Tuning a minibinder against bacterial cytidine deaminase

Target, bacterial cytidine deaminase (possibly a single domain of it): MARALELARGALAAGEPPFGALVVAPDGAILAEATDEVNGRRDMTWHAEVGAVRRACAAAGPDLRGTTLYTTVEPCPMCFTAAWLARVSRVVFGCTMQEVTRATGGAQRELVVAAAWMNARSGAPLDLLGGVLGARCLELFRGR

Starting minibinder, 74 residues: QSVRDFVREKVKQVREAYAGLPGAKERIAKILKKNIKFVEEQIKAEGGKDAEEYEQELEVYKEAFEEAKREAEQ

Modelled complex:
């Protein structure tokens, strides 16, 4: 989780939203890292989580069973689905989409469906762990 | 807004996700136990800068786990 925060801080310093994500193999090796690149790529789907999953799939094949996705913010329905389709075994996140929305005054259009709610009904739930360093993740959106 | 408040919100989100589902109380307790195990591993692995925050997170997850466990036993 600390590495996801570092990525998010780097994105903020570079003028991008402070989203950071990485995919880690069972042995602790980092398979891929990503930040939000929506503006830089002019691609509304280039969220940190999708970028990390895409890159990990390219590096280790499309099946990411056994891996953990670390991400600073609760994955939206698109990002959760990407991780789920790739068979990521565990998703660890810090703060929620709603917390970010409140902190940013609604700067992004959010599909308000909790990742936990989707996971519970997925038919093949992955391990979803929230609130990890969540206060630090949210601080990046408050402008300091 | 305290670390404990952030974790309590995540516990609430988990409880809401499973509300009305079969075996909800047991599933909630199992998820919280996994969160406890994960945070304990981070404390052992990281030490230093983040340890205090992880300890606060752990305290809330342990409280929530015991509550969920009691509810499942009723």
């Amino acid at each position: 989780m600390a590495r996801a925060l570092e990525l998010a801080r780097g994105a903020l310093a570079a003028g991008e939203p402070p989203f950071g994500a990485l995919v880690v193999a069972p042995d602790g090796a980092i398979l891929a890292e990503a930040t939000d690149e929506v503006n830089g790529r002019r691609d509304m789907t280039w969220h940190a989580e999708v970028g990390a999953v895409r890159r990990a799939c390219a590096a280790a094949g499309p099946d990411l069973r056994g891996t953990t996705l670390y991400t600073t913010v609760e994955p939206c329905p698109m990002c959760f689905t990407a991780a789920w389709l790739a068979r990521v075994s565990r998703v660890v996140f810090g703060c929620t989409m709603q917390e970010v929305t409140r902190a940013t005054g609604g700067a992004q259009r959010e599909l308000v469906v909790a990742a936990a709610w989707m996971n519970a009904r997925s038919g093949a739930p992955l391990d979803l762990l929230g609130g990890v360093l969540g206060a630090r993740c949210l601080e990046l959106f408050r402008g300091r | 807004q305290s670390v404990r408040d952030f974790v309590r919100e995540k516990v609430k989100q988990v409880r809401e996700a499973y509300a009305g589902l079969p075996g909800a109380k047991e599933r909630i307790a199992k998820i919280l136990k996994k969160n406890i195990k994960f945070v304990e591993e981070q404390i052992k692995a990281e030490g230093g800068k983040d340890a205090e925050e992880y300890e606060q997170e752990l305290e809330v997850y342990k409280e929530a786990f015991e509550e969920a466990k009691r509810e499942a036993e009723q």

The site centred on the target's L129 to L133 stretch and its neighbouring strands and helices. The binder's first helix ran past target E99, F93 and A116, its second crossed target Y70, R90 and D127, and its third lay along target V132, L133 and R136. All structures and outcomes here were computed, and none was measured in a lab.

Each step was applied to the working design, meaning the best variant up to that point. Mutations are always in the binder, and target residues are marked as such.

1. E53D shortened a helix 3 glutamate that lay against target L133 and formed a salt bridge with target R136. The ranking hardly moved, so the starting design stayed. Aspartate kept the salt bridge without the packing, suggesting that the extra length contributed little.

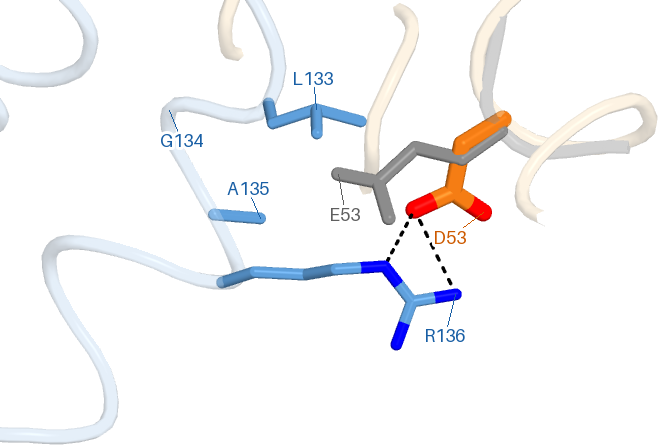
E53D beside target L133 and R136, with the old side chain gray, the new one orange and target residues blue. These views use one predicted model apiece and draw its polar contacts as dashes; the discussion ignores those that don't recur across predictions.

2. I31W/F38V/E57Y changed helices 2 and 3. I31 had grazed target L128, F38 had covered target Y70, R90, V92, L129 and V132, and E57 had met target V132 and hydrogen bonded to the target's L133 backbone. The variant ranked far worse and was dropped. It could not be placed reliably on the target, so no single mutation can be blamed.

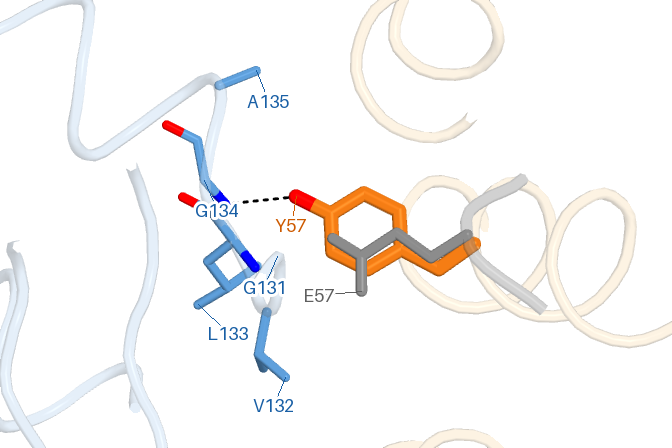
E57Y near target V132 and L133.

3. A19W/N35T replaced a loop alanine that brushed target R121 and a helix 2 asparagine that touched target L129 and hydrogen bonded to the target's G130 backbone. Predicted binding was essentially unchanged, and neither mutation was kept. W19 remained peripheral, while T35 lost the hydrogen bond and most of the packing, so those contacts seemed dispensable here.

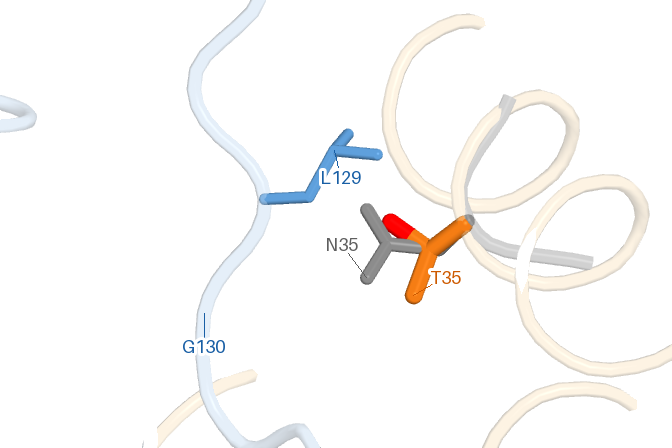
N35T beside target L129 and G130.

4. E53M removed the charge that paired with target R136. It ranked level with the working design and was set aside. Methionine still rested on target L133 and R136, so either packing compensated or the salt bridge was worth little.

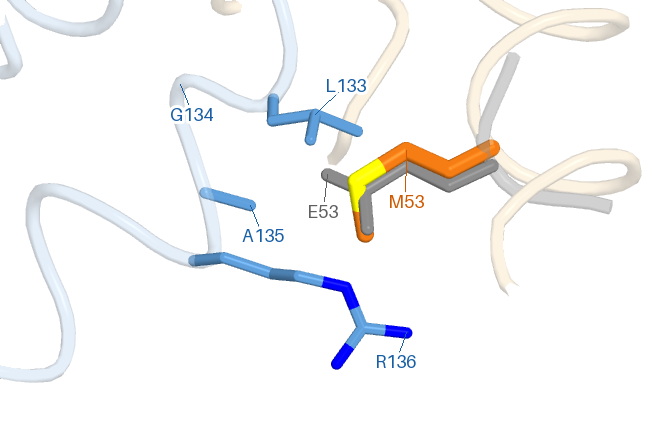
E53M next to target L133 and R136.

5. Q42L changed a helix 2 glutamine that had no consistent contact with the target. The variant was predicted to bind better and became the working design. Leucine settled against target Y70 and V132, and binder E46 gained hydrogen bonds to the backbone of target M1 and A2. Covering that nonpolar patch probably outweighed some packing lost by binder K34 and F38.

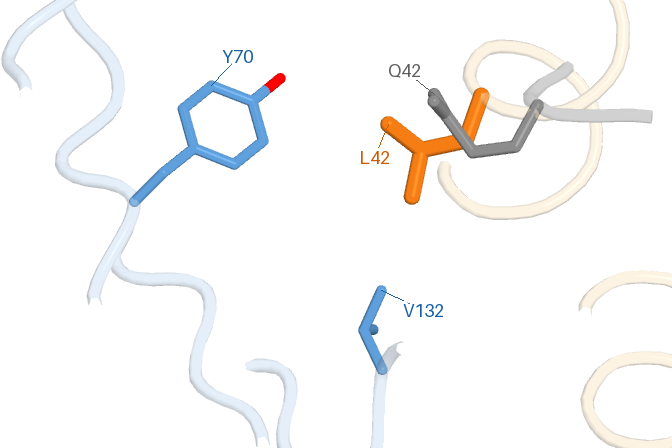
Q42L with target Y70 and V132.

6. K34E/N35S/Y54E altered the lysine paired with target D127, the asparagine on target L129, and the helix 3 tyrosine over target V132 and L133. It ranked far worse, gave no dependable binding pose and was discarded. Placing one carboxylate near an aspartate and another on a hydrophobic surface could both have hurt, but their effects were not separated.

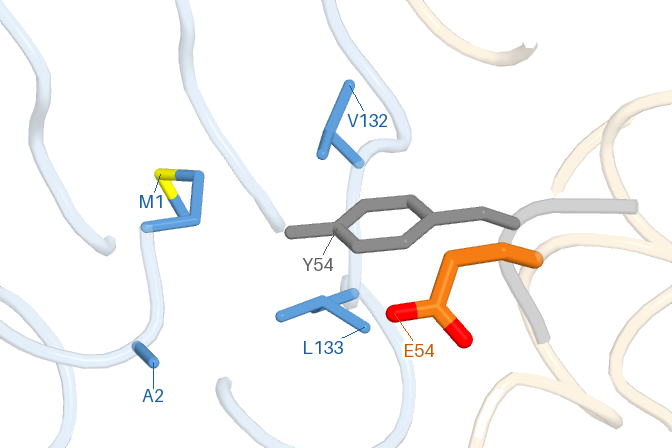
Y54E near target M1, A2, V132 and L133.

7. E53D/Y54H shrank both the acid paired with target R136 and the ring covering target V132 and L133. The result was about even, and the working design stood. D53 held the salt bridge and H54 retained contact with target L133, which suggested that a smaller ring was adequate.

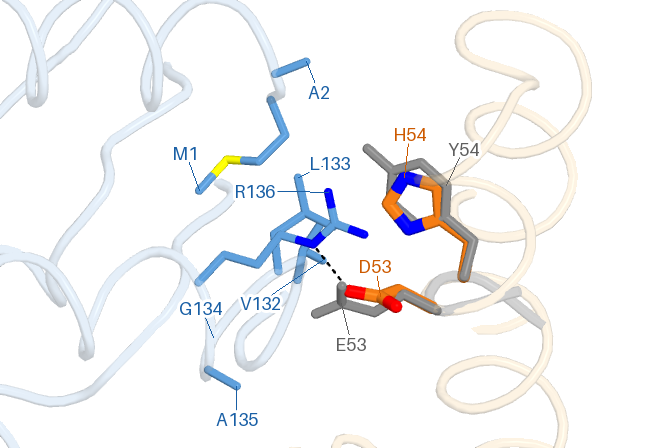
E53D/Y54H alongside target V132, L133 and R136.

8. L42K put lysine in place of the leucine resting on target Y70 and V132. Predicted binding was far worse, so leucine stayed. Lysine only skimmed target Y70, and binder E46 lost its hydrogen bonds to the target's N-terminus. Together with the original glutamine, this pointed to a patch that favored nonpolar side chains.

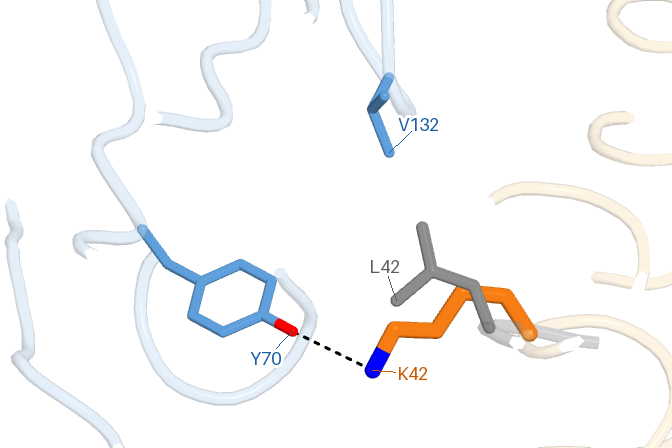
L42K beside target Y70 and V132.

9. K10V replaced a helix 1 lysine that lay across target F93, T96, G130 and G131 and formed a salt bridge with target E99. This ranked far better and was carried forward. Valine sat against target F93 and G130, binder V7 reached target G131, and binder Q1 hydrogen bonded to target E99, although binder F38 lost some packing. A compact nonpolar residue probably fitted this glycine-lined surface better, without the cost of partly burying a charge.

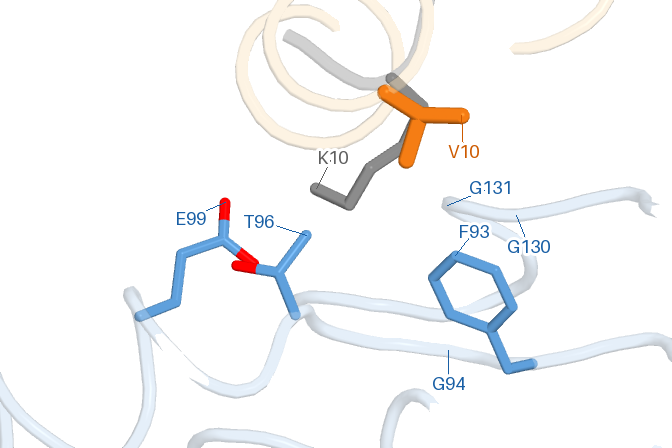
K10V among target F93, T96, E99, G130 and G131.

10. F6V removed a helix 1 ring that contacted target C95, E99, G134, A135 and L138. The variant ranked worse and was not retained. Valine no longer reached target L138, and the links from binder Q1 to target E99 and binder E41 to target R90 disappeared. Those losses, or valine's modest helix propensity, may explain the decline.

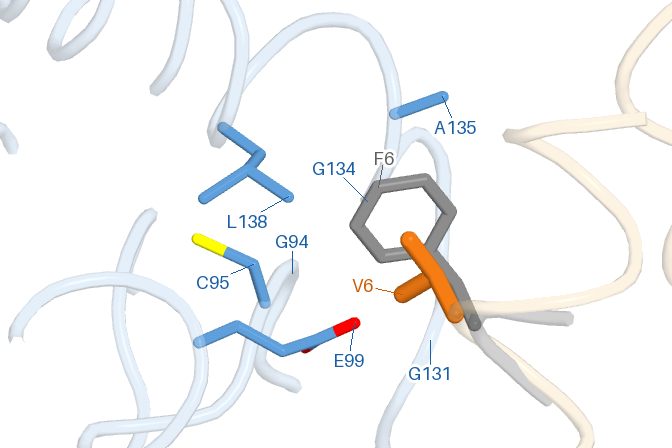
F6V near target C95, E99, A135 and L138.

11. L21F enlarged a loop residue at the fringe of target A120 and R121. It made no appreciable difference to the ranking and was left out. Phenylalanine made fuller contact with both, but extra packing at this edge apparently added little.

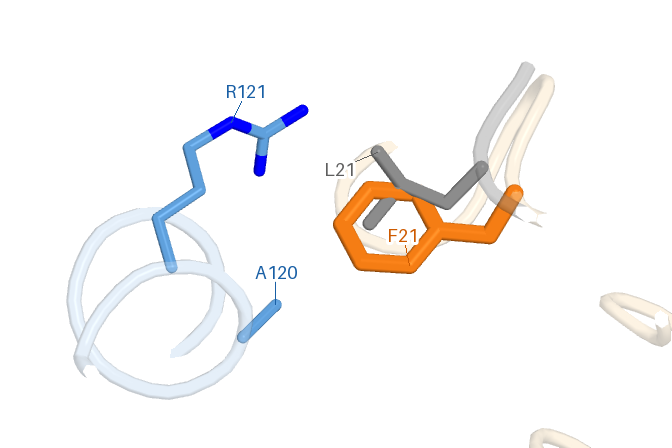
L21F next to target A120 and R121.

12. A17W/L21W/F38D changed that same loop leucine along with residues in helices 1 and 2. A17 had nestled against target A116 and W117, its backbone hydrogen bonded to target R121, while F38 had touched target R90, D127 and L129. The combination was predicted to bind far worse and was rejected. No trustworthy pose emerged, so crowding at position 17 and repulsion between D38 and target D127 were only possible explanations.

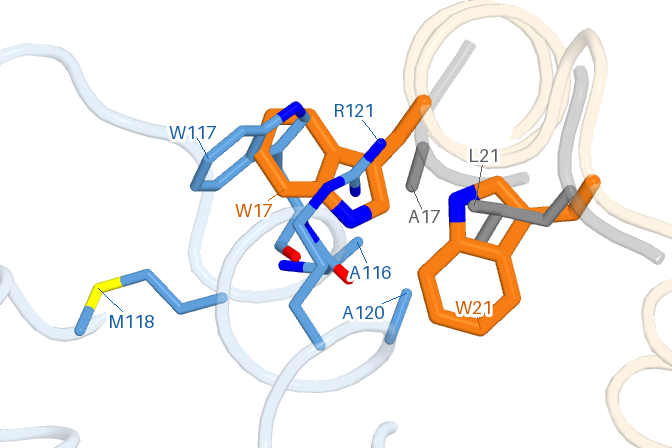
A17W/L21W near target A116, W117, A120 and R121, with the variant overlaid on the earlier design's pose.

13. D50Y/E53D changed two acids, in the loop before helix 3 and in the helix itself, that each touched target L133 and paired with target R136. It ranked better, and both mutations entered the working design. Tyrosine spread over target A2, L5, L133 and R136 and hydrogen bonded to target R9, while D53 preserved its salt bridge. Since E53D had been neutral alone, the tyrosine's broader coverage probably supplied the gain.

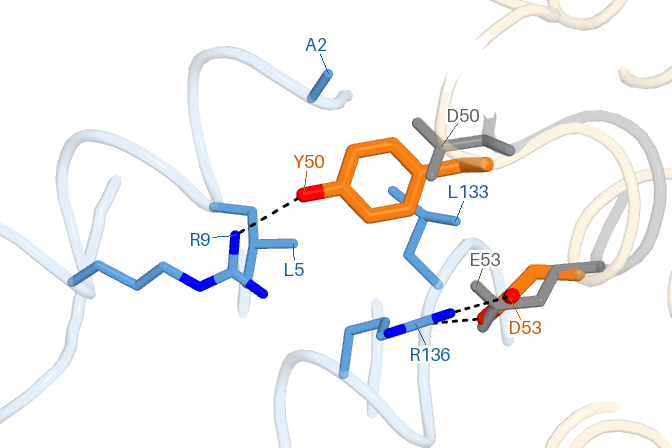
D50Y/E53D with target A2, L5, R9, L133 and R136.

14. N35K/L42A/K49L replaced the asparagine on target L129, the leucine on target Y70 and V132, and a loop lysine close to the positive charge of target R9. The ranking fell sharply, and the set was dropped. K35 hydrogen bonded to the target's G130 backbone, but neither A42 nor L49 held a contact. Losing the leucine was a plausible cause given step 8, though it was not isolated here.

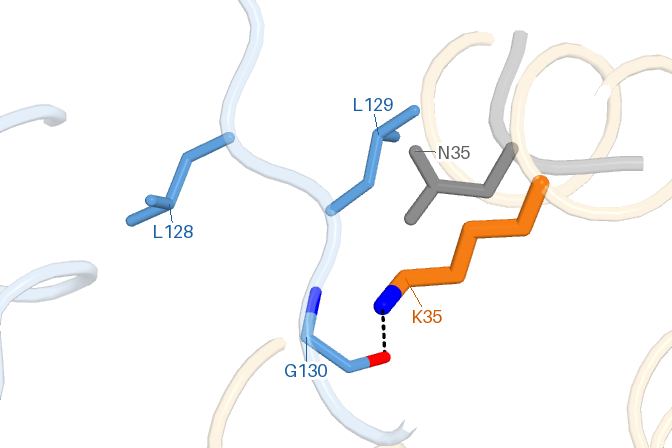
N35K beside target L128, L129 and G130.

15. E9H/A17Q/N35Y altered a helix 1 glutamate loosely touching target T96, Q98 and E99, the alanine against target A116 and W117, and the asparagine on target L129. It ranked far worse and was not adopted. H9 stayed marginal and Y35 bonded to the target's G130 backbone, but Q17 merely brushed target A116 and lost the backbone bond to target R121. Binder V10 also left target F93, so a larger residue at 17 may have displaced helix 1.

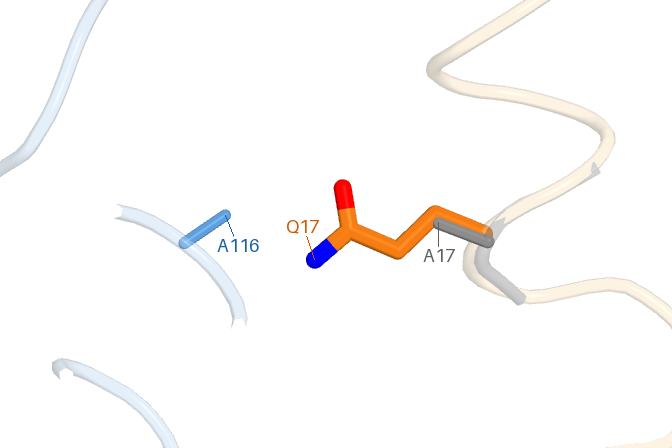
A17Q near target A116, with the old binder overlaid on the new pose.

16. F38N exchanged the ring lying on target R90 and L129 for a small amide. Predicted binding was about the same, and phenylalanine remained. Asparagine hydrogen bonded to target R90 and D127, so polar contacts apparently could substitute for packing at this partly charged spot.

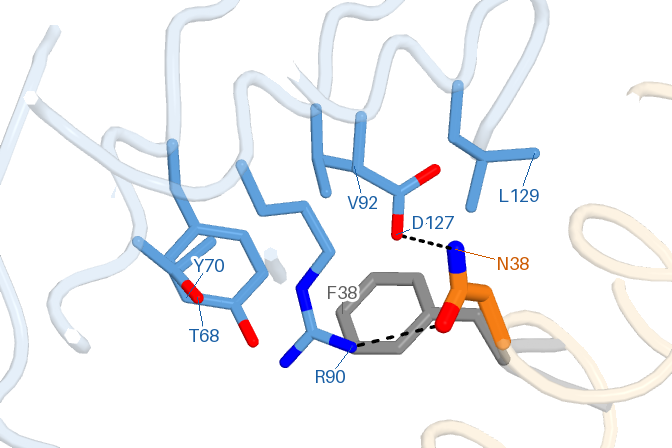
F38N among target Y70, R90, D127 and L129.

17. V3P/F6A/F38M changed a valine grazing target A135, the ring spanning target C95, E99, G134, A135 and L138, and the ring on target R90 and L129. The variant was predicted to bind better, and all three were kept. P3 remained peripheral, A6 touched only target G134, and M38 lay along target R90, D127 and L129. Binder Q1 now reached target L138, and binder E9 formed a salt bridge with target R102. Proline is often tolerated in a helix's first turn, and alanine favors helices more than valine does, which might reconcile this with step 10. No individual mutation could be credited.

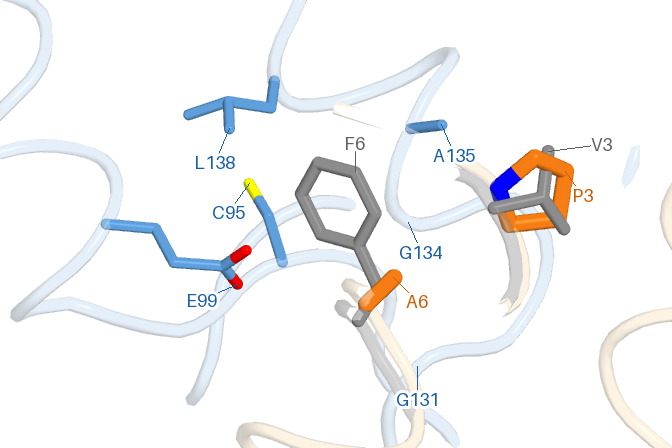
V3P/F6A near target E99, G134, A135 and L138.

18. Y61F removed the hydroxyl from a helix 3 tyrosine that leaned on target L129 and hydrogen bonded to the target's G130 backbone. The two designs ranked alike, so tyrosine stayed. Phenylalanine preserved the ring contact, implying that the hydrogen bond contributed little.

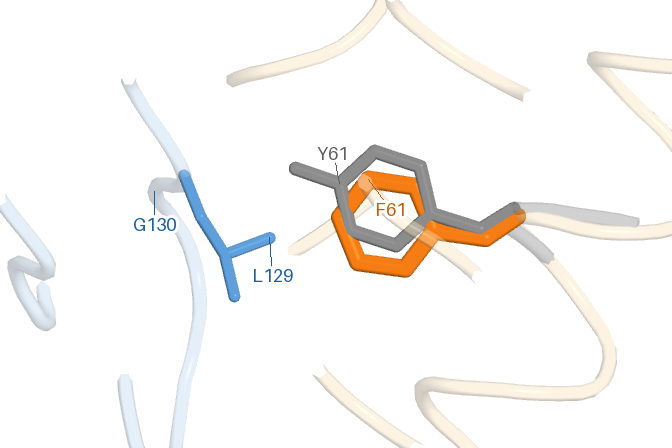
Y61F beside target L129 and G130.

19. A6L/A17I/K34L replaced the alanine on target G134, the alanine on target A116 and W117, and the lysine paired with target D127. It ranked far worse and was discarded. L6 met target A135 and L138, L34 moved to target V132, and I17 landed on target F93, T96 and G130, roughly where binder V10 had been. The binder had shifted, perhaps through crowding at position 17, loss of the salt bridge, or both.

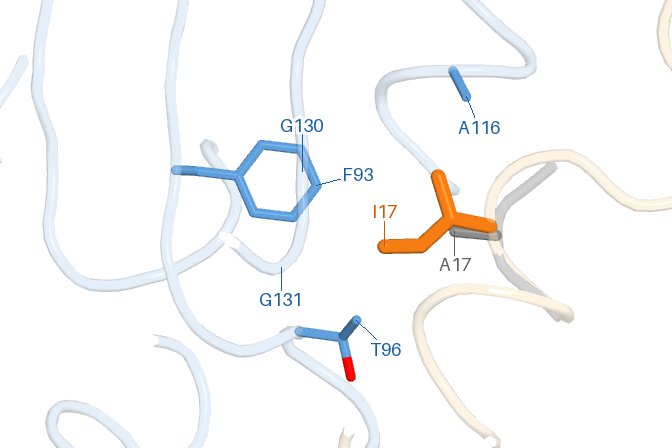
A17I with target F93, T96, A116 and G130, with the old binder overlaid on the new pose.

The best design came from step 17 and carried V3P/F6A/K10V/F38M/Q42L/D50Y/E53D. It ranked far better than the start, and its interface was predicted with confidence.

Final sequence: QSPRDAVREVVKQVREAYAGLPGAKERIAKILKKNIKMVEELIKAEGGKYAEDYEQELEVYKEAFEEAKREAEQ

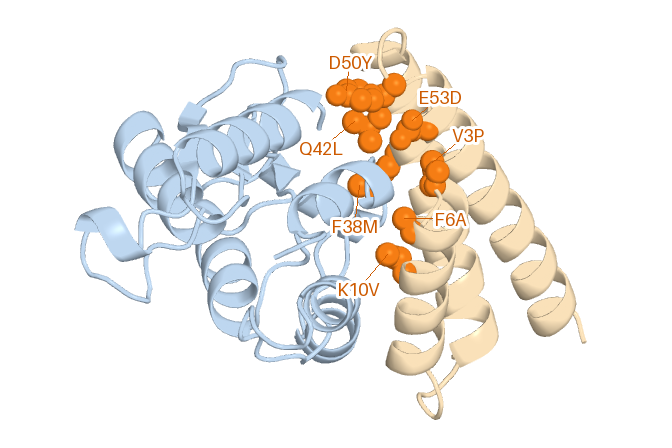
The final complex, with the target pale blue, the binder pale orange and side chains that differ from the start as orange spheres.

The predictions favored nonpolar side chains sized to each patch of this target. The clearest cases were a compact valine at binder position 10, against target F93 and G130, and leucine at 42, against target Y70 and V132. Tyrosine at 50 appeared to extend the interface to target L5 and R9. Every design that ranked well also retained alanine at 17 and the lysine at 34 that paired with target D127, although those positions were only changed in combinations.

Other binder positions were more permissive. Position 38 accepted phenylalanine, asparagine or methionine, 53 did not need its charge, 54 accepted histidine, and 61 did not need its hydroxyl. Position 6 depended on context, with valine ranking worse alone and alanine ranking better as part of a set.

The predictions argued against lysine at 10 or 42 and, less directly, against alanine at 42, bulk at 17, and acids facing target D127 or the target's V132/L133 surface. Extra packing from the loop at binder position 21 brought no predicted benefit.